# Recognizing a tail assembly chaperone with a helical minibinder

The site on this tail assembly chaperone posed a mixed chemical problem: nonpolar helical surfaces lay among acidic side chains and a polar loop. A partner had to cover the greasy parts while compensating any polar groups it stripped of water. All target–binder complexes here were modeled, and the outcomes are predictions drawn from them, not measurements.

Target sequence: MGTVRKITPKQDVDLWDQFCSEALGDEYVKPEPYVIPLNPPIEVPIPESIEERIDLQERIEAVMEAAENSEDKVTLVDSMKLVLGVMIEGEDIDRLWDAVKGKPQQVFEKIFNDVMERISPKKPGVGGDDVPGGSVGSSD

Starting binder, 63 residues: SRREKMKRFLEKVRRTFVEQNPNASEADVDRFLAVFVNMADFLGVDVIPEVRRELLRALARLR

Folding the sequences together gives this model.
């Protein structure tokens, strides 16, 4: 027995869905996760919604505050691991550490910077080459 | 304030770095701070504008 199709709710529900679709455009693509190519891969999700971004900001702020309040010294590596641990949870953050701890620090820095760049509000189109007309930056 | 929290966090990390790397060059310190530029942007905090500009240029040269 499949779904019984009920009479759809009022037109204003459809209008909102249409508005959101139009605001995003047909070319909108959900941000791709940043993939760390371990086996299995670690996929770092990129916040899409306003709520997801605020939650992530608050969680990062919380680990910064905890590290600042601690009596322990906090190295650059500790800082990166702390912050990435907000986004990469459970055994995956430990797998990442095991993979990078034997490499030059620049490897871990690249992963951290790539993740932070992906979540940053810097628009890919601000100086980008994918918008016709070449004047994208003037629309801020 | 988030700005103050981030400044204190970065100063703690910077201080630890300098203590453990007393021979670190100014470029090493700048590269350290560049790691946090995108995080600062994500948090909406303008902490170190001049270092941000320099390290974005350095990252562009590496790519």
């Amino acid at each position: 027995m499949g779904t019984v199709r009920k009479i759809t709710p009022k037109q204003d529900v459809d209008l909102w869905d249409q508005f959101c679709s139009e605001a995003l455009g047909d070319e909108y693509v959900k941000p791709e996760p940043y993939v760390i190519p371990l086996n299995p891969p670690i996929e770092v999700p990129i916040p899409e919604s306003i709520e997801e971004r605020i939650d992530l900001q608050e969680r990062i702020e919380a680990v910064m505050e905890a590290a600042e309040n601690s009596e322990d010294k906090v190295t650059l590596v500790d800082s990166m691991k702390l912050v990435l641990g907000v986004m990469i949870e459970g055994e995956d953050i430990d797998r990442l550490w095991d993979a990078v701890k034997g490499k030059p620090q620049q490897v871990f820095e690249k992963i951290f910077n790539d993740v932070m760049e992906r979540i940053s509000p810097k628009k890919p189109g601000v100086g980008g080459d994918d918008v016709p007309g070449g004047s994208v930056g003037s629309s801020d | 304030s988030r700005r103050e929290k981030m400044k204190r966090f970065l100063e703690k990390v910077r201080r630890t770095f300098v203590e453990q790397n007393p021979n670190a060059s100014e470029a090493d310190v700048d590269r350290f701070l560049a790691v946090f530029v995108n995080m600062a942007d994500f948090l909406g905090v303008d902490v170190i504008p001049e270092v941000r500009r320099e390290l974005l240029r350095a990252l562009a040269r590496l790519r």

The binder's first helix lay along target residues E61 to E68 and the loop beyond, while its second reached from target L76 and M80 toward I60 and M116. Each variant carried mutations in the binder and was compared with the parent, the best design up to that point.

## K12H and L43I

Binder K12 hydrogen-bonded to the backbone of target A67, E68, S70 and D72, while L43 rested on target Q57, I60 and M64. The variant ranked far worse, with no reliable placement. Histidine may have lacked lysine's reach, or branched isoleucine may have fitted poorly.

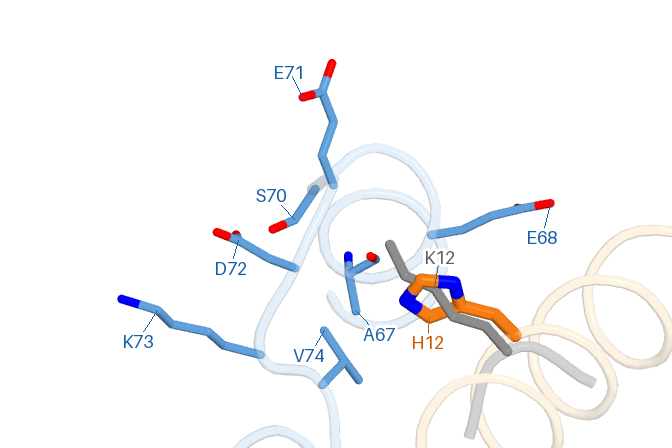
K12H near target A67, E68, S70 and D72, with the old side chain gray, the new orange and target residues blue. Throughout, dashed lines are the polar contacts of just the one model drawn; the text follows the consensus of the predictions, so the two can differ.

## K5R, L43F and A58E

Binder K5 paired with target E61 and E65, L43 met target Q57, I60 and M64, and A58, in the third helix, had no lasting contact. This combination was expected to be a much stronger binder and became the parent. R5 kept only the E65 salt bridge, F43 added E61 to leucine's contacts, and E58 remained unengaged. The ring may have covered more surface, but no single mutation could be credited.

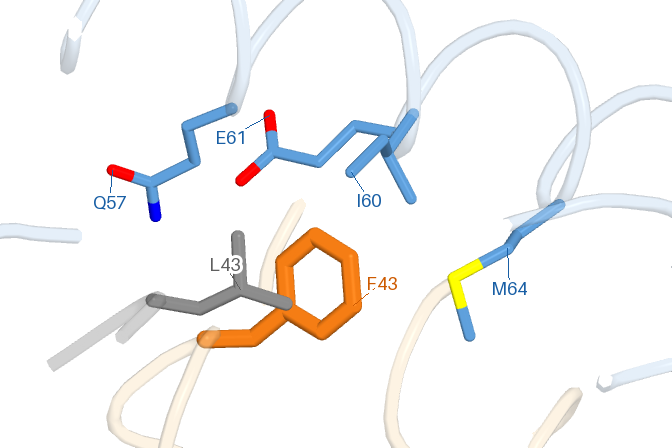
L43F beside target Q57, I60, E61 and M64.

## A34R

Binder A34, in the second helix, only grazed target N113. Arginine outperformed it in silico and was carried forward. R34 lay against N113 and formed a salt bridge with target E117, suggesting that its length brought an unused acid within reach.

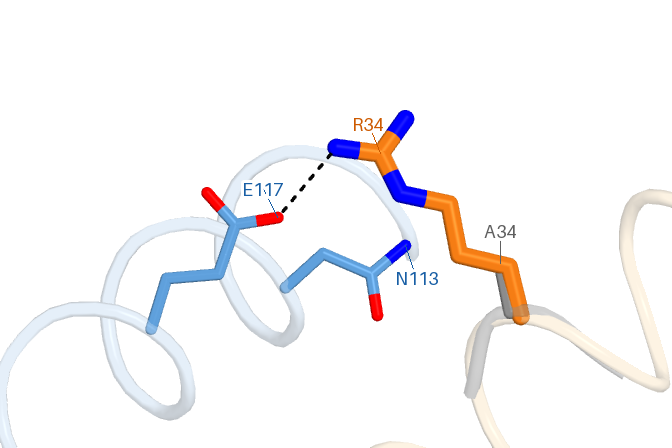
A34R with target N113 and E117.

## F32Y, R34F and F43Y

Binder F32 touched target L76, R34 paired with target E117, and F43 covered target I60, E61 and M64. Together the mutations were expected to hurt severely. No dependable complex emerged; the lost charge or a poorly accommodated tyrosine hydroxyl could have been responsible.

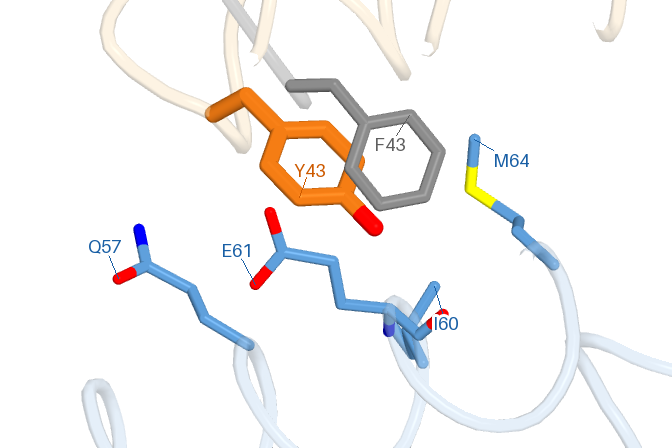
F43Y near target Q57, I60, E61 and M64.

## V35K

Binder V35 nestled against target L76, M80, E109 and F112. With lysine there, the design ranked far worse and found no convincing pose. Despite the nearby glutamate, this largely nonpolar patch probably could not accommodate a long, charged side chain.

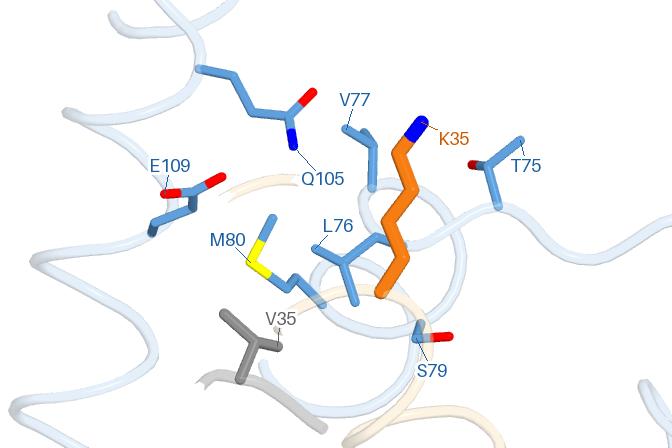
V35K, overlaid on the parent's pose, near target L76, M80 and E109.

## R8L and K12I

Binder R8 formed a salt bridge with target E68, and K12 bonded to the target backbone from A67 to D72. The variant underperformed badly in silico. The binder shifted, and neither new residue held a contact, plausibly because hydrocarbon side chains could replace neither polar interaction.

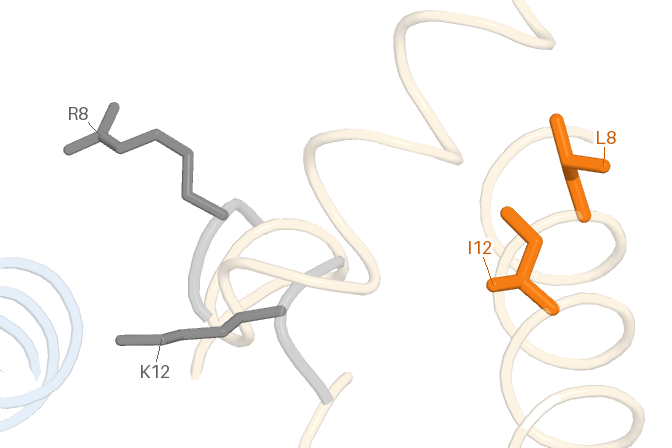
K12I and R8L, with the parent overlaid on the new pose and no target residue near enough to draw.

## R31K and F43L

Binder R31 lay against target Q106 and paired with E109, while F43 covered target I60, E61 and M64. The result was expected to be a weaker binder. K31 merely brushed its partners, and L43 touched only Q57 and M64. Either the lost salt bridge or the reduced packing could have mattered.

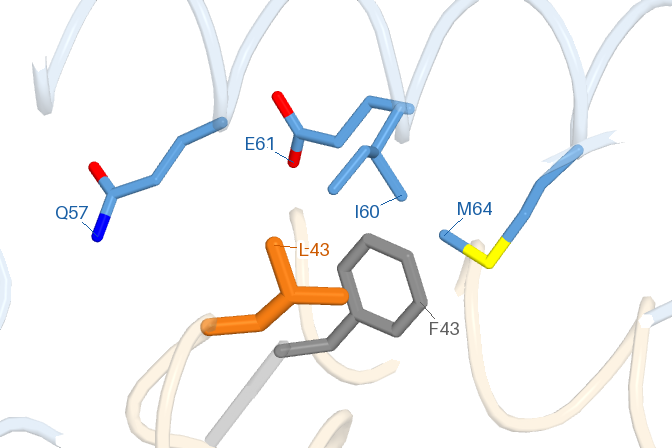
F43L beside target Q57, I60, E61 and M64.

## F9L

Binder F9, in the first helix, contacted target M64, A67, E68, V74, S79 and L82. Leucine left the ranking about the same, and the parent was retained. L9 kept M64, E68 and V74, while binder K12 traded several backbone bonds for one to target E71. A smaller hydrophobe apparently sufficed.

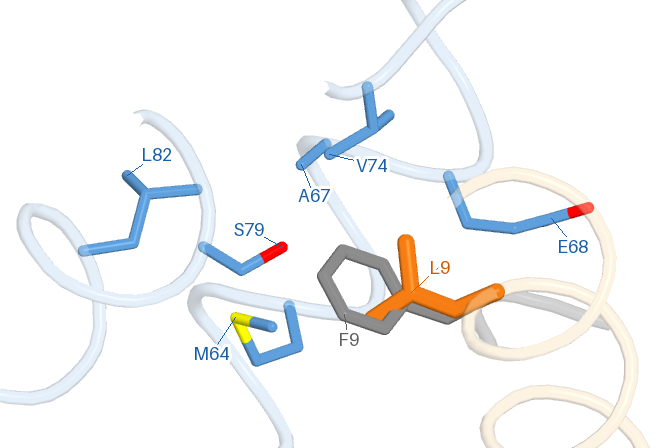
F9L among target M64, A67, E68, V74, S79 and L82.

## R5Q and K12Y

Binder R5 paired with target E65, and K12 bonded to the backbone where that target helix ended. This variant ranked far worse and could not be placed with confidence. Both positive charges were gone, and tyrosine was probably ill suited to a helix end, where exposed carbonyls favor a cation.

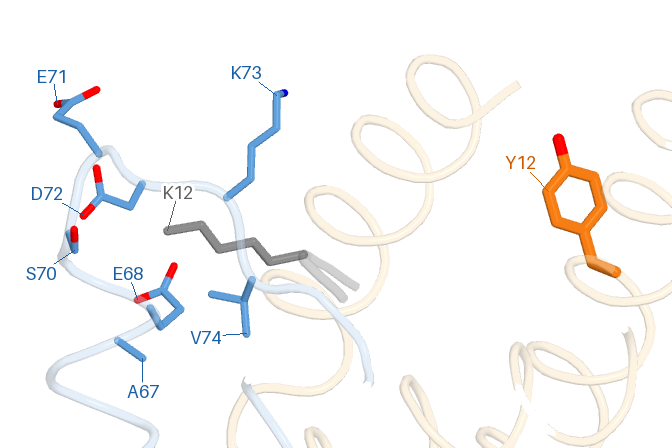
K12Y, overlaid on the parent's pose, near target A67, E68, S70 and D72.

## R5H, T16L and M39I

Binder R5 paired with target E65, T16 hydrogen-bonded to the backbone of target V74, and M39 touched target S79 and F112. The changes were expected to hurt greatly, and no credible pose remained. Losing arginine's charge, threonine's hydroxyl or methionine's flexibility might each have contributed.

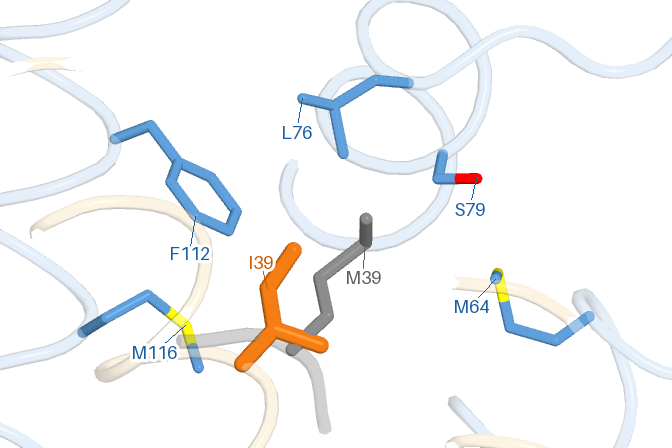
M39I near target S79, F112 and M116.

## F32L, A40D and I48A

Binder F32 leaned on target L76; A40 and I48 had no persistent target contacts. The variant performed much like its parent in silico and was set aside. L32 still met L76 and the other two stayed unengaged, suggesting that this contact did not require a ring.

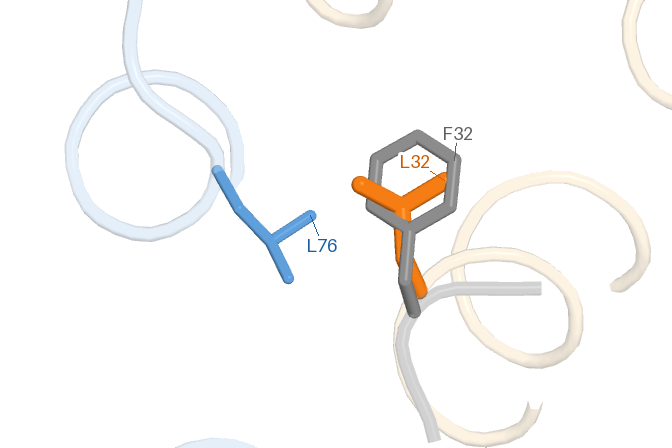
F32L next to target L76.

## F32L and L62A

Binder F32 again started against target L76, while L62, near the binder's end, had no regular target contact. This pair ranked better and became the parent. L32 kept L76 and A62 gained no partner. Elsewhere, binder R2 gained a hydrogen bond to target Q57, and R5 switched from target E65 to E61. Since F32L had also appeared in a neutral variant, the contacts left the gain unexplained.

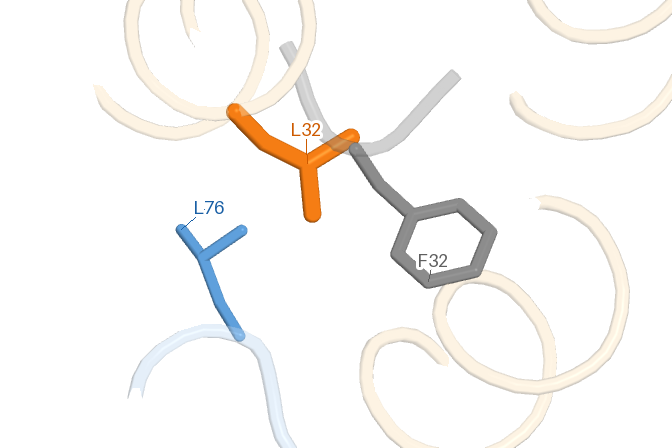
F32L against target L76.

## F9L, K12L and F42H

Binder F9 touched target M64, V74, S79 and L82, K12 capped the target helix, and F42 lay among target L56, Q57, I60, M116 and I119. A far weaker binder was predicted. The pose moved, both leucines disengaged, and H42 touched only M116, I119 and S120. Since F9L alone had been tolerated, suspicion fell mainly on the other two mutations.

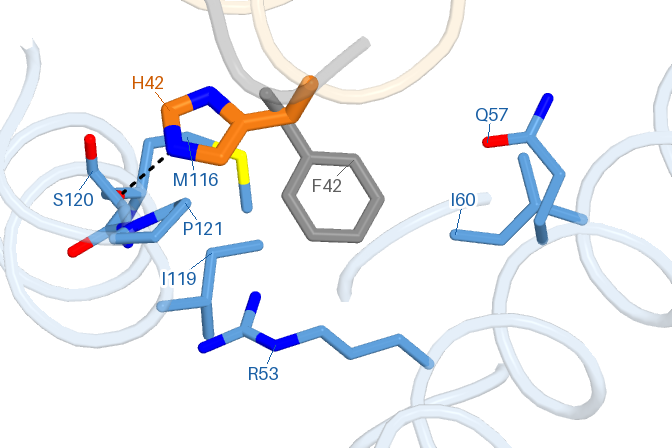
F42H near target Q57, I60, M116, I119 and S120.

## R3Y and V13F

Binder R3 made no sustained contact, whereas V13 sat against target V74 and L76. The variant underperformed by a wide margin in silico. Y3 stayed unengaged, F13 met T75 and L76, and binder F9 and M39 lost target L82 and S79, respectively. The bulky ring at 13 may have disturbed neighboring packing.

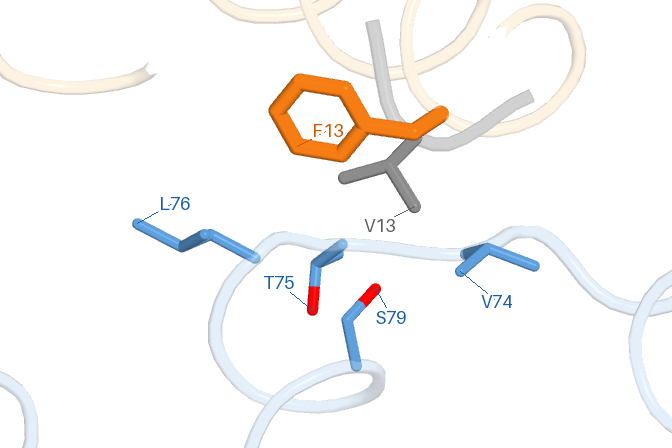
V13F beside target V74, T75, L76 and S79.

## R31K, F42V and G44K

Binder R31 paired with target E109, F42 spanned the patch around target I60 and M116, and G44, in a loop, had no stable contact. The design ranked worse. K31 lost the salt bridge, V42 no longer reached L56 or I60, and K44 touched target P121. That new contact apparently could not offset the losses.

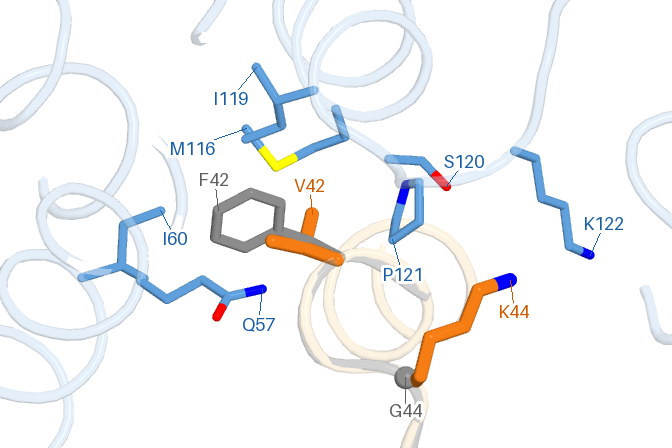
F42V and G44K near target Q57, I60, M116, I119 and P121.

## R3Y, F9L and K12L

Binder R3 was unengaged, F9 lay between target M64 and L82, and K12 bonded to the target backbone. These mutations were expected to hurt substantially. In a displaced pose, Y3 found no partner, L9 touched M64 and E68, and L12 only V74. The missing lysine was again a likely cause.

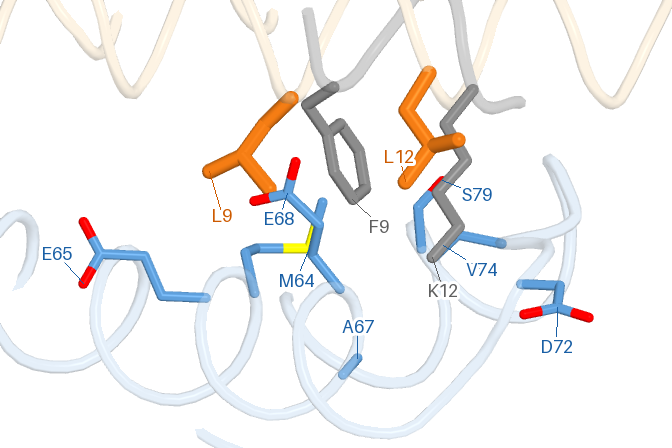
K12L and F9L near target M64, A67, E68, D72 and V74.

## R2F, R8K and E19K

Along the first helix, binder R2, R8 and E19 formed salt bridges with target E61, E68 and K73, respectively. The variant ranked far worse. F2 and K8 still touched their partners but without salt bridges, and K19 put a positive charge near K73. Lost pairing and added repulsion probably combined.

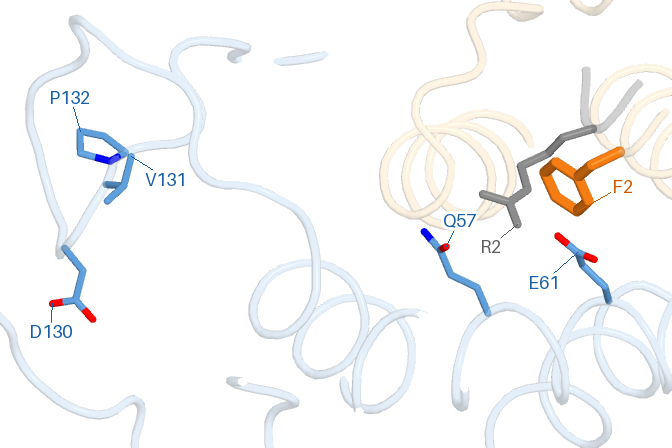
R2F near target Q57 and E61.

## F43L

Binder F43 rested on target Q57, I60, E61 and M64. Leucine alone was expected to make little difference and was not adopted. L43 kept all but I60, so the ring seemed dispensable in this parent. That made R31K the likelier liability in their earlier pairing.

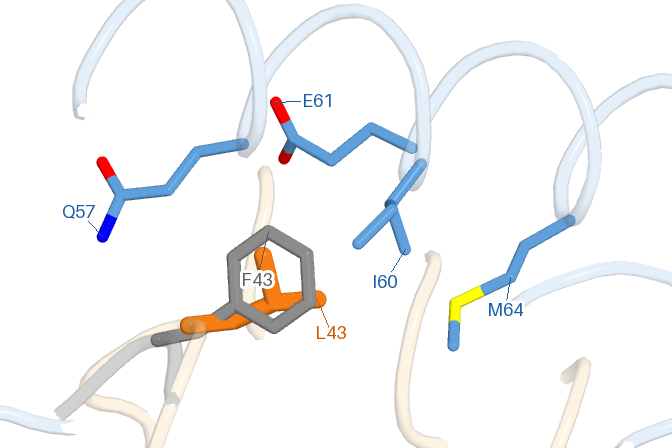
F43L with target Q57, I60, E61 and M64.

## N38R

Binder N38 hydrogen-bonded to target N113 and touched M116. The arginine variant ranked about level, and the parent stood. R38 gained a salt bridge to target E117 while binder R34 lost its own, suggesting that one arginine simply replaced the other.

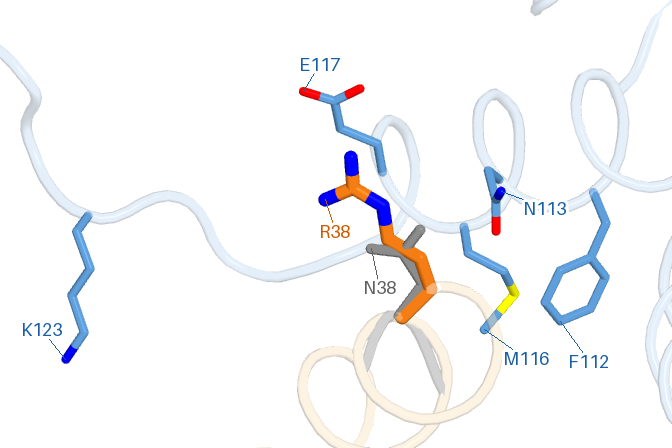
N38R near target N113, M116 and E117.

## What the predictions favored

The best design carried K5R, F32L, A34R, L43F, A58E and L62A. It ranked far better than the start, with a confidently modeled interface.

Final binder: SRRERMKRFLEKVRRTFVEQNPNASEADVDRLLRVFVNMADFFGVDVIPEVRRELLRELARAR

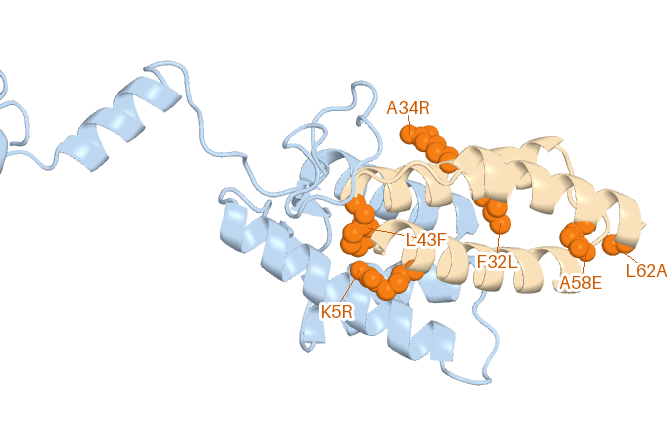
The final complex, with the target pale blue, the binder pale orange and mutated side chains as orange spheres.

The predictions favored a nonpolar center: binder V35 against target L76, M80 and F112, compact V13 against V74 and L76, and a large hydrophobe at binder 42 near target I60 and M116. Binder positions 9, 32 and 43 accepted leucine or phenylalanine.

Around that center, they favored binder K12 at the target's helix end, arginines at binder 2, 8, 31 and 34 facing target E61, E68, E109 and E117, and binder E19 opposite target K73. Every variant lacking K12 ranked far worse, although each carried other mutations. Among the charged positions, only R34's benefit was isolated.

The predictions argued against lysine at binder 35 and, less directly, against replacing K12, adding bulk at 13, shrinking 42 or placing a positive charge opposite target K73. A second arginine directed at target E117 offered no expected gain.